The target is the plasmid mobilization relaxosome protein MobC from Treponema sp.

Target sequence: MNKSRPNKITFRLSDVELKAFKQRVEKSGYNNQQFLAKVIFQKPVIEKEAVKALMFELKKQGVNLNQIARSCNSGNTELEKQRILQTIQNLEVIYGRIQSY

Starting minibinder sequence: SKKEQEKNYKKLKKKLEKKIKKAKSDKDEVKANVETLREAAKLLDNGEITIEAIKKIFVPYLQ

Structure prediction before any mutation:
Amino acid sequence: MNKSRPNKITFRLSDVELKAFKQRVEKSGYNNQQFLAKVIFQKPVIEKEAVKALMFELKKQGVNLNQIARSCNSGNTELEKQRILQTIQNLEVIYGRIQSY
Amino acid sequence: SKKEQEKNYKKLKKKLEKKIKKAKSDKDEVKANVETLREAAKLLDNGEITIEAIKKIFVPYLQ
């Protein structure tokens, strides 16, 4: 439990905005307080530096694929397959982070 | 769209299957996977295919 939540902020919503808010809260399974706290404070804010880091990781996967294509003639086939699978898994993690926001 | 994503899934899956059938060595198969995955990555960046679709296409050939 938070020690106390004595501060209050008041907002006004149009009828359309209120309907949308109620639908999102209902779908979430939380009450208004819990839902707002999760949206504002617990969902990661994507900072510019975090976006740059994700784009850098994505570029690295492109470099990995290019290296695999260049090394196909001389490499261990089983090792190359594992590198492709790892690349797919890395893309899944990167894309999942972007999509969760 | 879901319809466009399904179209791209089927197209990419068929492309990989065709390249694997034509492959004469394990090296050719690795090359086919890499080339097709590169195309899949471009579609993923544009929201034109899903991660689940990519896994369905490639994992069977990489295990």

All structures and outcomes here are computed predictions, plausible but untested by experiment.

Would V34L, in the binder's second helix, count as an affinity-maturing mutation? The starting design, our first incumbent, has no reliable placement on MobC, so V34 has no known partners.

Prediction: No, it erodes predicted affinity. The mutant cannot be placed reliably either, so contacts cannot explain the loss.

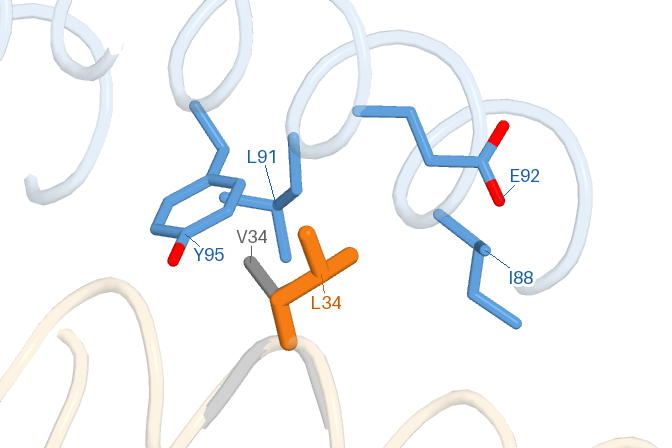
V34L near target I88, L91, E92 and Y95, with the old binder laid onto the new pose, the old side chain gray, the new one orange and target residues blue. Only one of the repeated predictions is pictured each time, with dashes for its possible hydrogen bonds; a bond that most other predictions lack is treated as absent in the text.

Compared with the incumbent, does N33V improve binding? It replaces a polar side chain in helix 2, whose partners are unknown, with a small hydrophobic one.

Prediction: No, modelled binding declines. This valine alone does not settle the binder on the target.

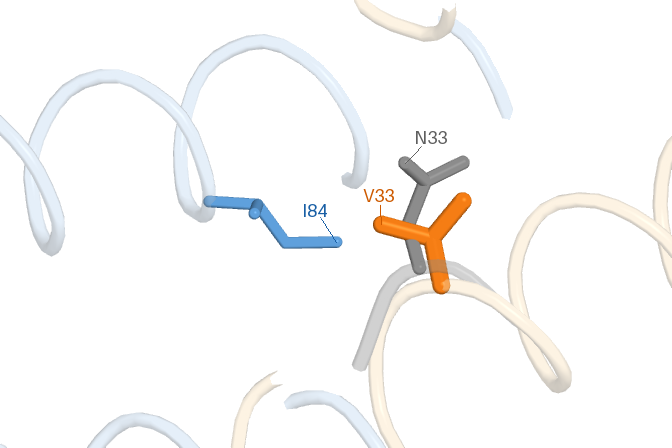
N33V beside target I84.

Is K27Y/V34F/R38H/I54Y an improvement on the incumbent? It puts aromatic rings at three sites in helix 2 and one in helix 3, none with established contacts.

Prediction: No, it is a predicted step backward. The binding mode stays uncertain, and no single mutation can be blamed.

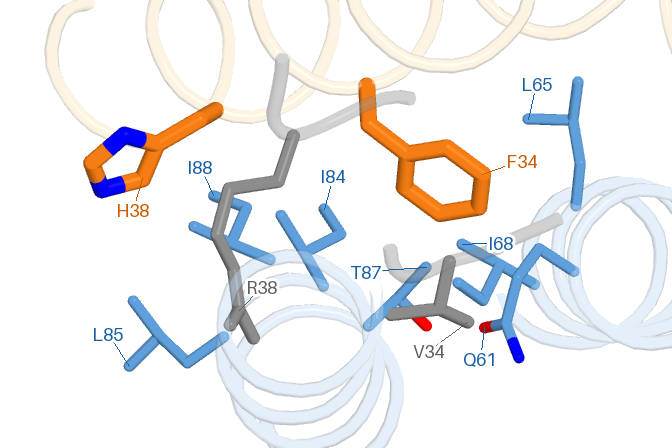
V34F/R38H, with the old binder overlaid, near target Q61, L65, I68, I84 and I88.

Is binding impaired by K27Y/L44Y/D45F/G47I? Three helix 2 residues become aromatic and a loop glycine becomes isoleucine, all at sites with unknown partners.

Prediction: Yes, computed binding is impaired. The added bulk yields no dependable interface from which to read a cause.

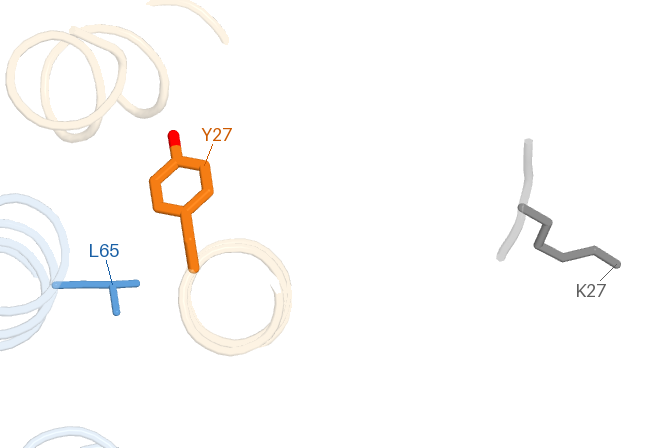
K27Y, with the old binder overlaid, beside target L65.

Would L62M mature affinity? It swaps a branched side chain for a flexible one in the binder's terminal loop, where contacts are undefined.

Prediction: No, affinity is expected to erode. Where the binder sits remains unclear, as does the reason.

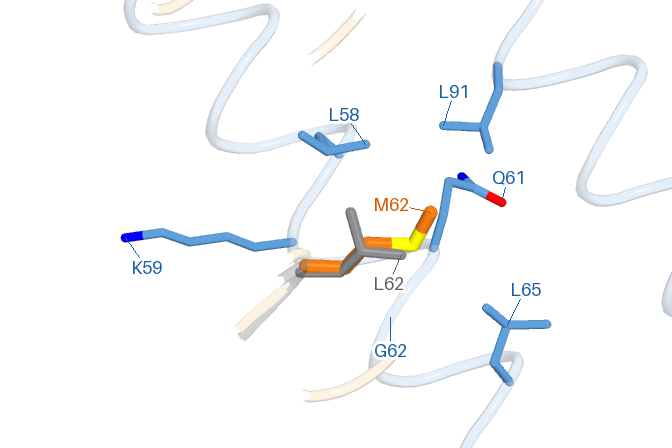
L62M, with the old binder overlaid, near target L58, Q61, L65 and L91.

Does L44N bind better than the incumbent? A helix 2 leucine with no assigned partner becomes a polar asparagine.

Prediction: No, predicted binding declines, again without a settled pose. Asparagine's poor fit to helices may contribute, though no contacts explain the result.

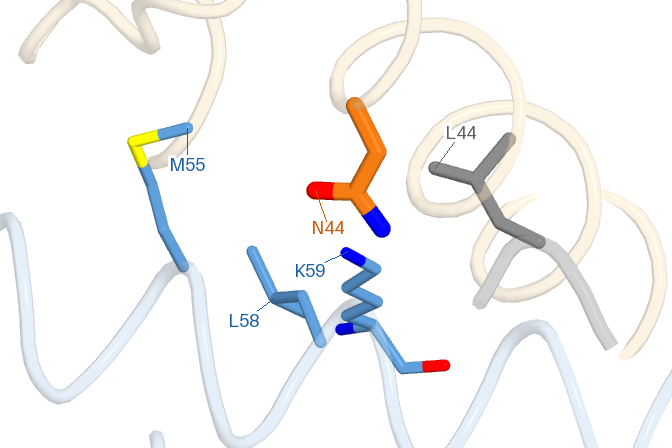
L44N, with the old binder overlaid, near target M55, L58 and K59.

Is K27N/V34M/I51F/I54L a step forward? It removes a charge and reshapes hydrophobic side chains across helices 2 and 3, at sites with undetermined contacts.

Prediction: No, the model makes it a step backward. With the placement still unresolved, there is no structural explanation, and the starting design remains the incumbent.

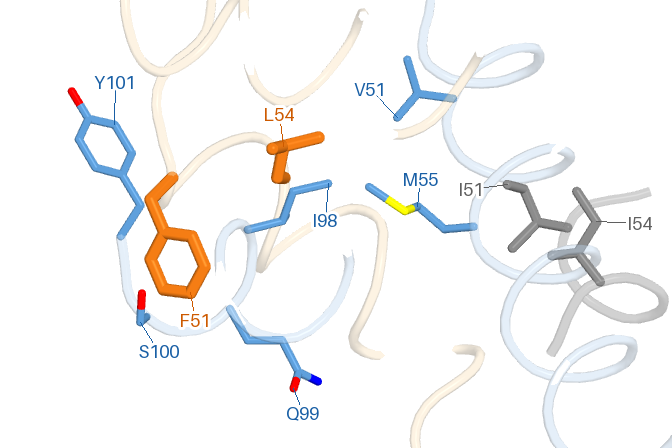
I51F/I54L, with the old binder overlaid, near target V51, M55, I98 and Y101.

Does V34A/L37I/R38S/L62V impair binding? It trims or reshapes side chains in helix 2 and the terminal loop, none with known partners.

Prediction: Yes, modelled binding is impaired. No trustworthy pose emerges, and the effects of the mutations cannot be separated.

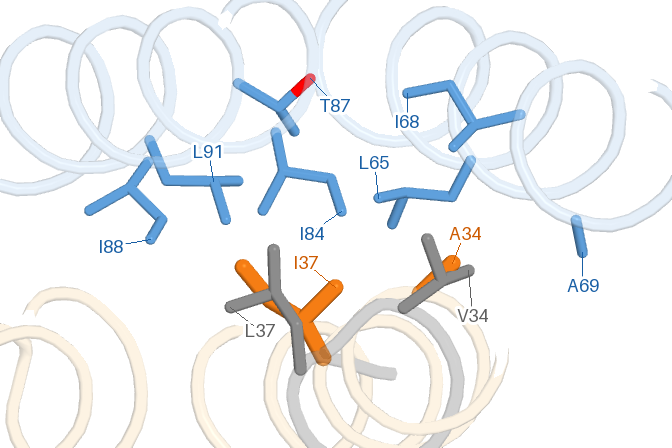
V34A/L37I near target L65, I68, A69, I84 and I88.

Would D26E/N33V/V34S/L44M be affinity-maturing? All four sites lie along helix 2, and none has defined contacts in the incumbent.

Prediction: Yes, predicted affinity matures, and this mutant becomes the incumbent. The binder now takes a definite position. Its E26 lies against target T77 and K81, hydrogen-bonding to the first and forming a salt bridge with the second. Binder V33 meets target I84, while binder M44 rests on target L91 and Y95. Binder S34 fits against target I68 and A69 and hydrogen-bonds to the backbone of L65.

Polar contacts may fix the alignment of an otherwise hydrophobic face. The credit belongs to the set: N33V alone is unfavorable, and the others are not tested singly.

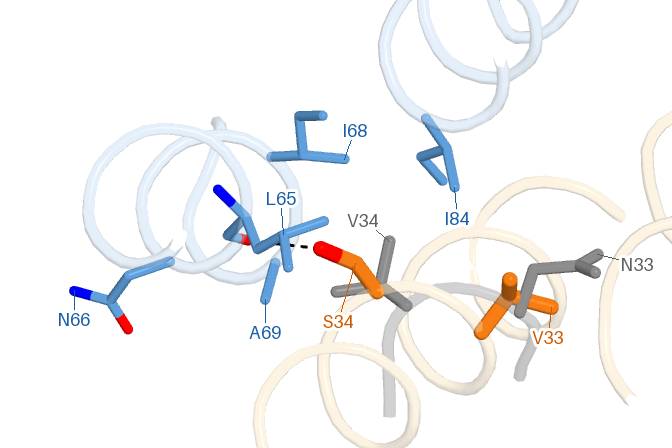
N33V/V34S near target L65, N66, I68, A69 and I84.

Compared with this incumbent, does A41I improve binding? Binder A41, in helix 2, touches only target L91.

Prediction: Yes, computed binding improves, and A41I is carried forward. Isoleucine keeps target L91 and also reaches L58, Q61 and L65. It probably fills a largely hydrophobic space that alanine leaves empty, outweighing the loss of the hydrogen bond from binder E26 to target T77.

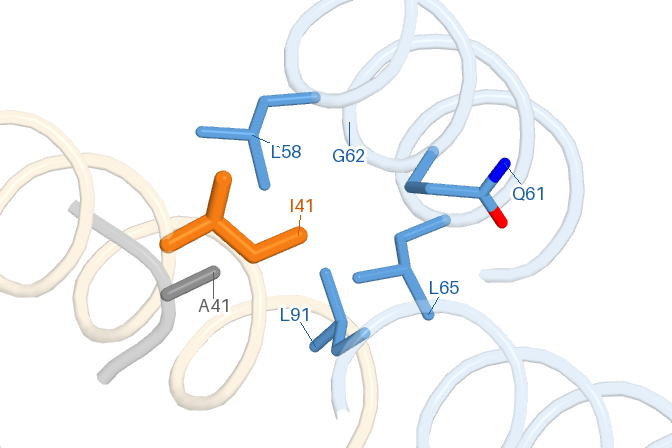
A41I among target L58, Q61, G62, L65 and L91.

Is D45M an improvement on the incumbent? Binder D45, near the end of helix 2, lies against target L58.

Prediction: Yes, it is a large predicted improvement, and it joins the incumbent. Methionine spans target M55, L58 and K59. The likely reason is that a flexible nonpolar chain suits this greasy patch, where a carboxylate pays to shed its water. The gain comes even though binder K27 loses target N73 and binder K31 loses target C72.

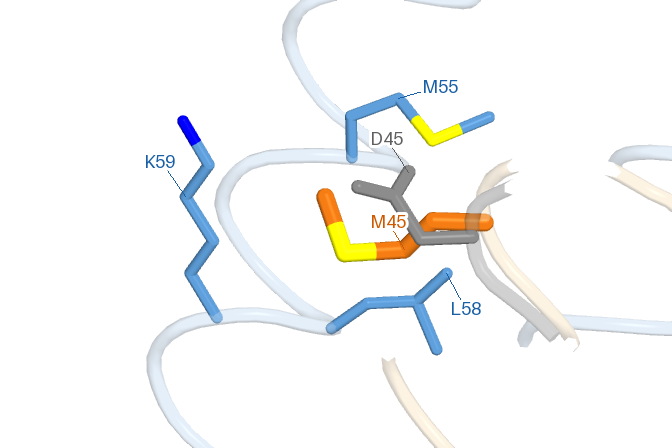
D45M beside target M55, L58 and K59.

Is binding impaired by M44W? In the incumbent, M44 of helix 2 leans on target Y95.

Prediction: Yes, modelled binding is severely impaired, so methionine stays. Tryptophan touches target L58, I94, Y95 and I98, but binder I41 loses its hold on target L58, Q61 and L65. The rigid ring seems to gain its own contacts at the expense of more valuable packing next door.

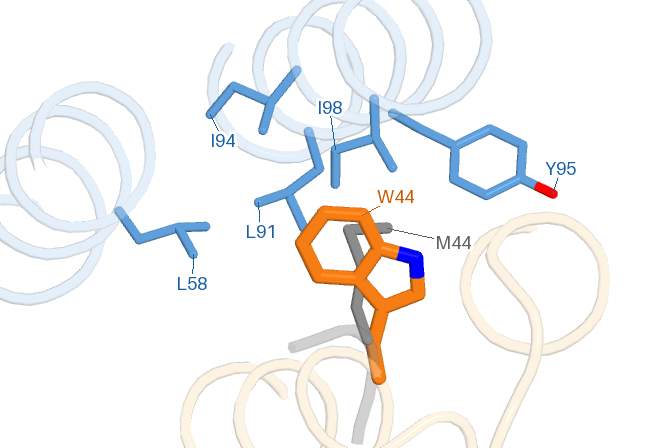
M44W among target L58, L91, I94, Y95 and I98.

Would L37Y/T50I/F58Y/L62F mature affinity? Binder L37, in helix 2, sits against target L65 and I88, and binder L62, in the terminal loop, against target K81, I84 and L85. The binder's loop residue T50 only grazes target Y95, as its helix 3 residue F58 does target I88.

Prediction: No, predicted affinity erodes sharply, and the incumbent stands. The mutant no longer has a dependable pose. Rings at the already packed positions 37 and 62 may crowd the interface, but no mutation is isolated here.

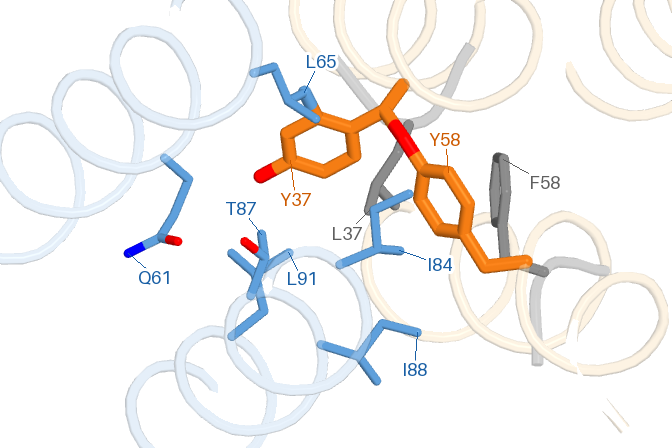
L37Y/F58Y near target Q61, L65, I84, I88 and L91.

Does K31E bind better than the incumbent? It reverses the charge of a helix 2 residue that rests on target A69.

Prediction: No, computed binding declines, and lysine is kept. Glutamate only brushes target A69, and binder S34, I41 and M45 lose contact with target A69, L65 and K59, respectively. This suggests a loosening along the helix, though the contacts do not show whether charge is the cause.

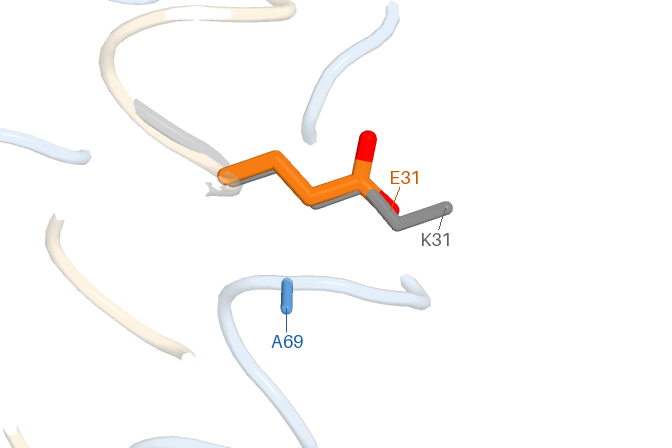
K31E beside target A69.

Is L37V an improvement? It shortens the helix 2 leucine that contacts target L65 and I88.

Prediction: No, it is a predicted step backward, and leucine stays. Valine touches the same residues, so the partners alone do not explain it. It may pack less snugly, and its beta branching is less suited to a helix.

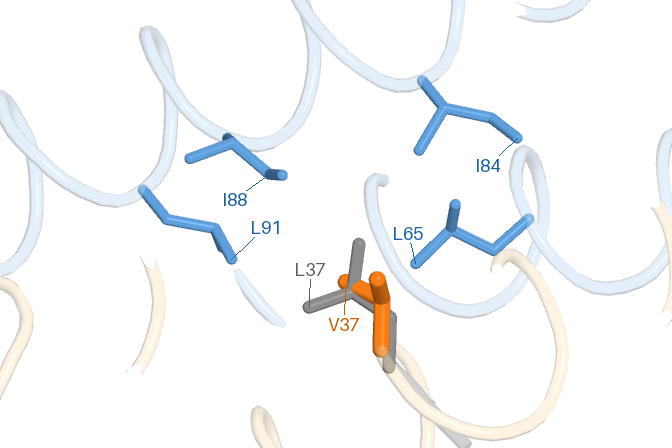
L37V among target L65, I84, I88 and L91.

Is binding impaired by L37H/R38I/I51M/K55R? In binder helix 2, L37 meets target L65 and I88, while R38 lies along target L65 and N66 and hydrogen-bonds to the latter. In binder helix 3, I51 contacts target L91, E92 and Y95, and K55 forms a salt bridge with target E92.

Prediction: Yes, binding is expected to suffer greatly, and the incumbent is retained. The mutant loses any well-defined placement. Plausible causes include a polar histidine in a hydrophobic site and an isoleucine unable to replace arginine's hydrogen bond, but their shares cannot be separated.

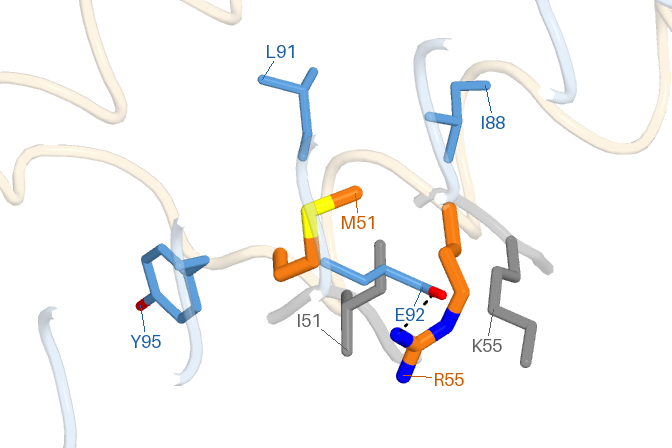
I51M/K55R near target I88, L91, E92 and Y95.

The best design overall carries D26E/N33V/V34S/A41I/L44M/D45M. It has a confidently modelled interface and is predicted to bind far better than the start.

Final sequence: SKKEQEKNYKKLKKKLEKKIKKAKSEKDEVKAVSETLREAIKLMMNGEITIEAIKKIFVPYLQ

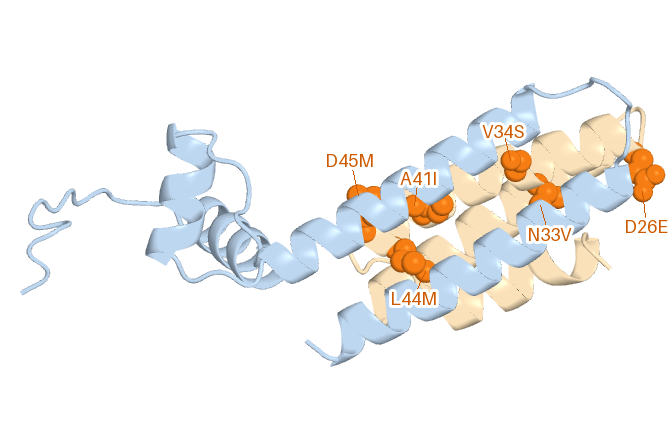
The final complex, with the target pale blue, the binder pale orange and the side chains that differ from the start as orange spheres.

The predictions favor a binder that lays a hydrophobic stripe of helix 2 along MobC's helices. That means valine at 33 for target I84, leucine at 37 for target L65 and I88, and methionine at 44 for target Y95. The clearest individual gains come from isoleucine at 41, between target L58, L65 and L91, and methionine at 45, against target M55, L58 and K59. Binder V30, I51, V59 and L62 extend this surface.

The favored design adds polar partners: an acid at 26 for target T77 and K81, a small hydroxyl at 34 for the backbone of target L65, arginine at 38 for target N66, and lysine at 55 for target E92. Their individual worth is untested, and binder E26, whose hydrogen bond returns in the final model, also sits near the like charge of target E78.

The predictions argue against an acid at binder position 31 or 45, against shrinking 37 or 41, and against tryptophan at 44. They favor nonpolar side chains large enough to fill each site without dislodging their neighbors.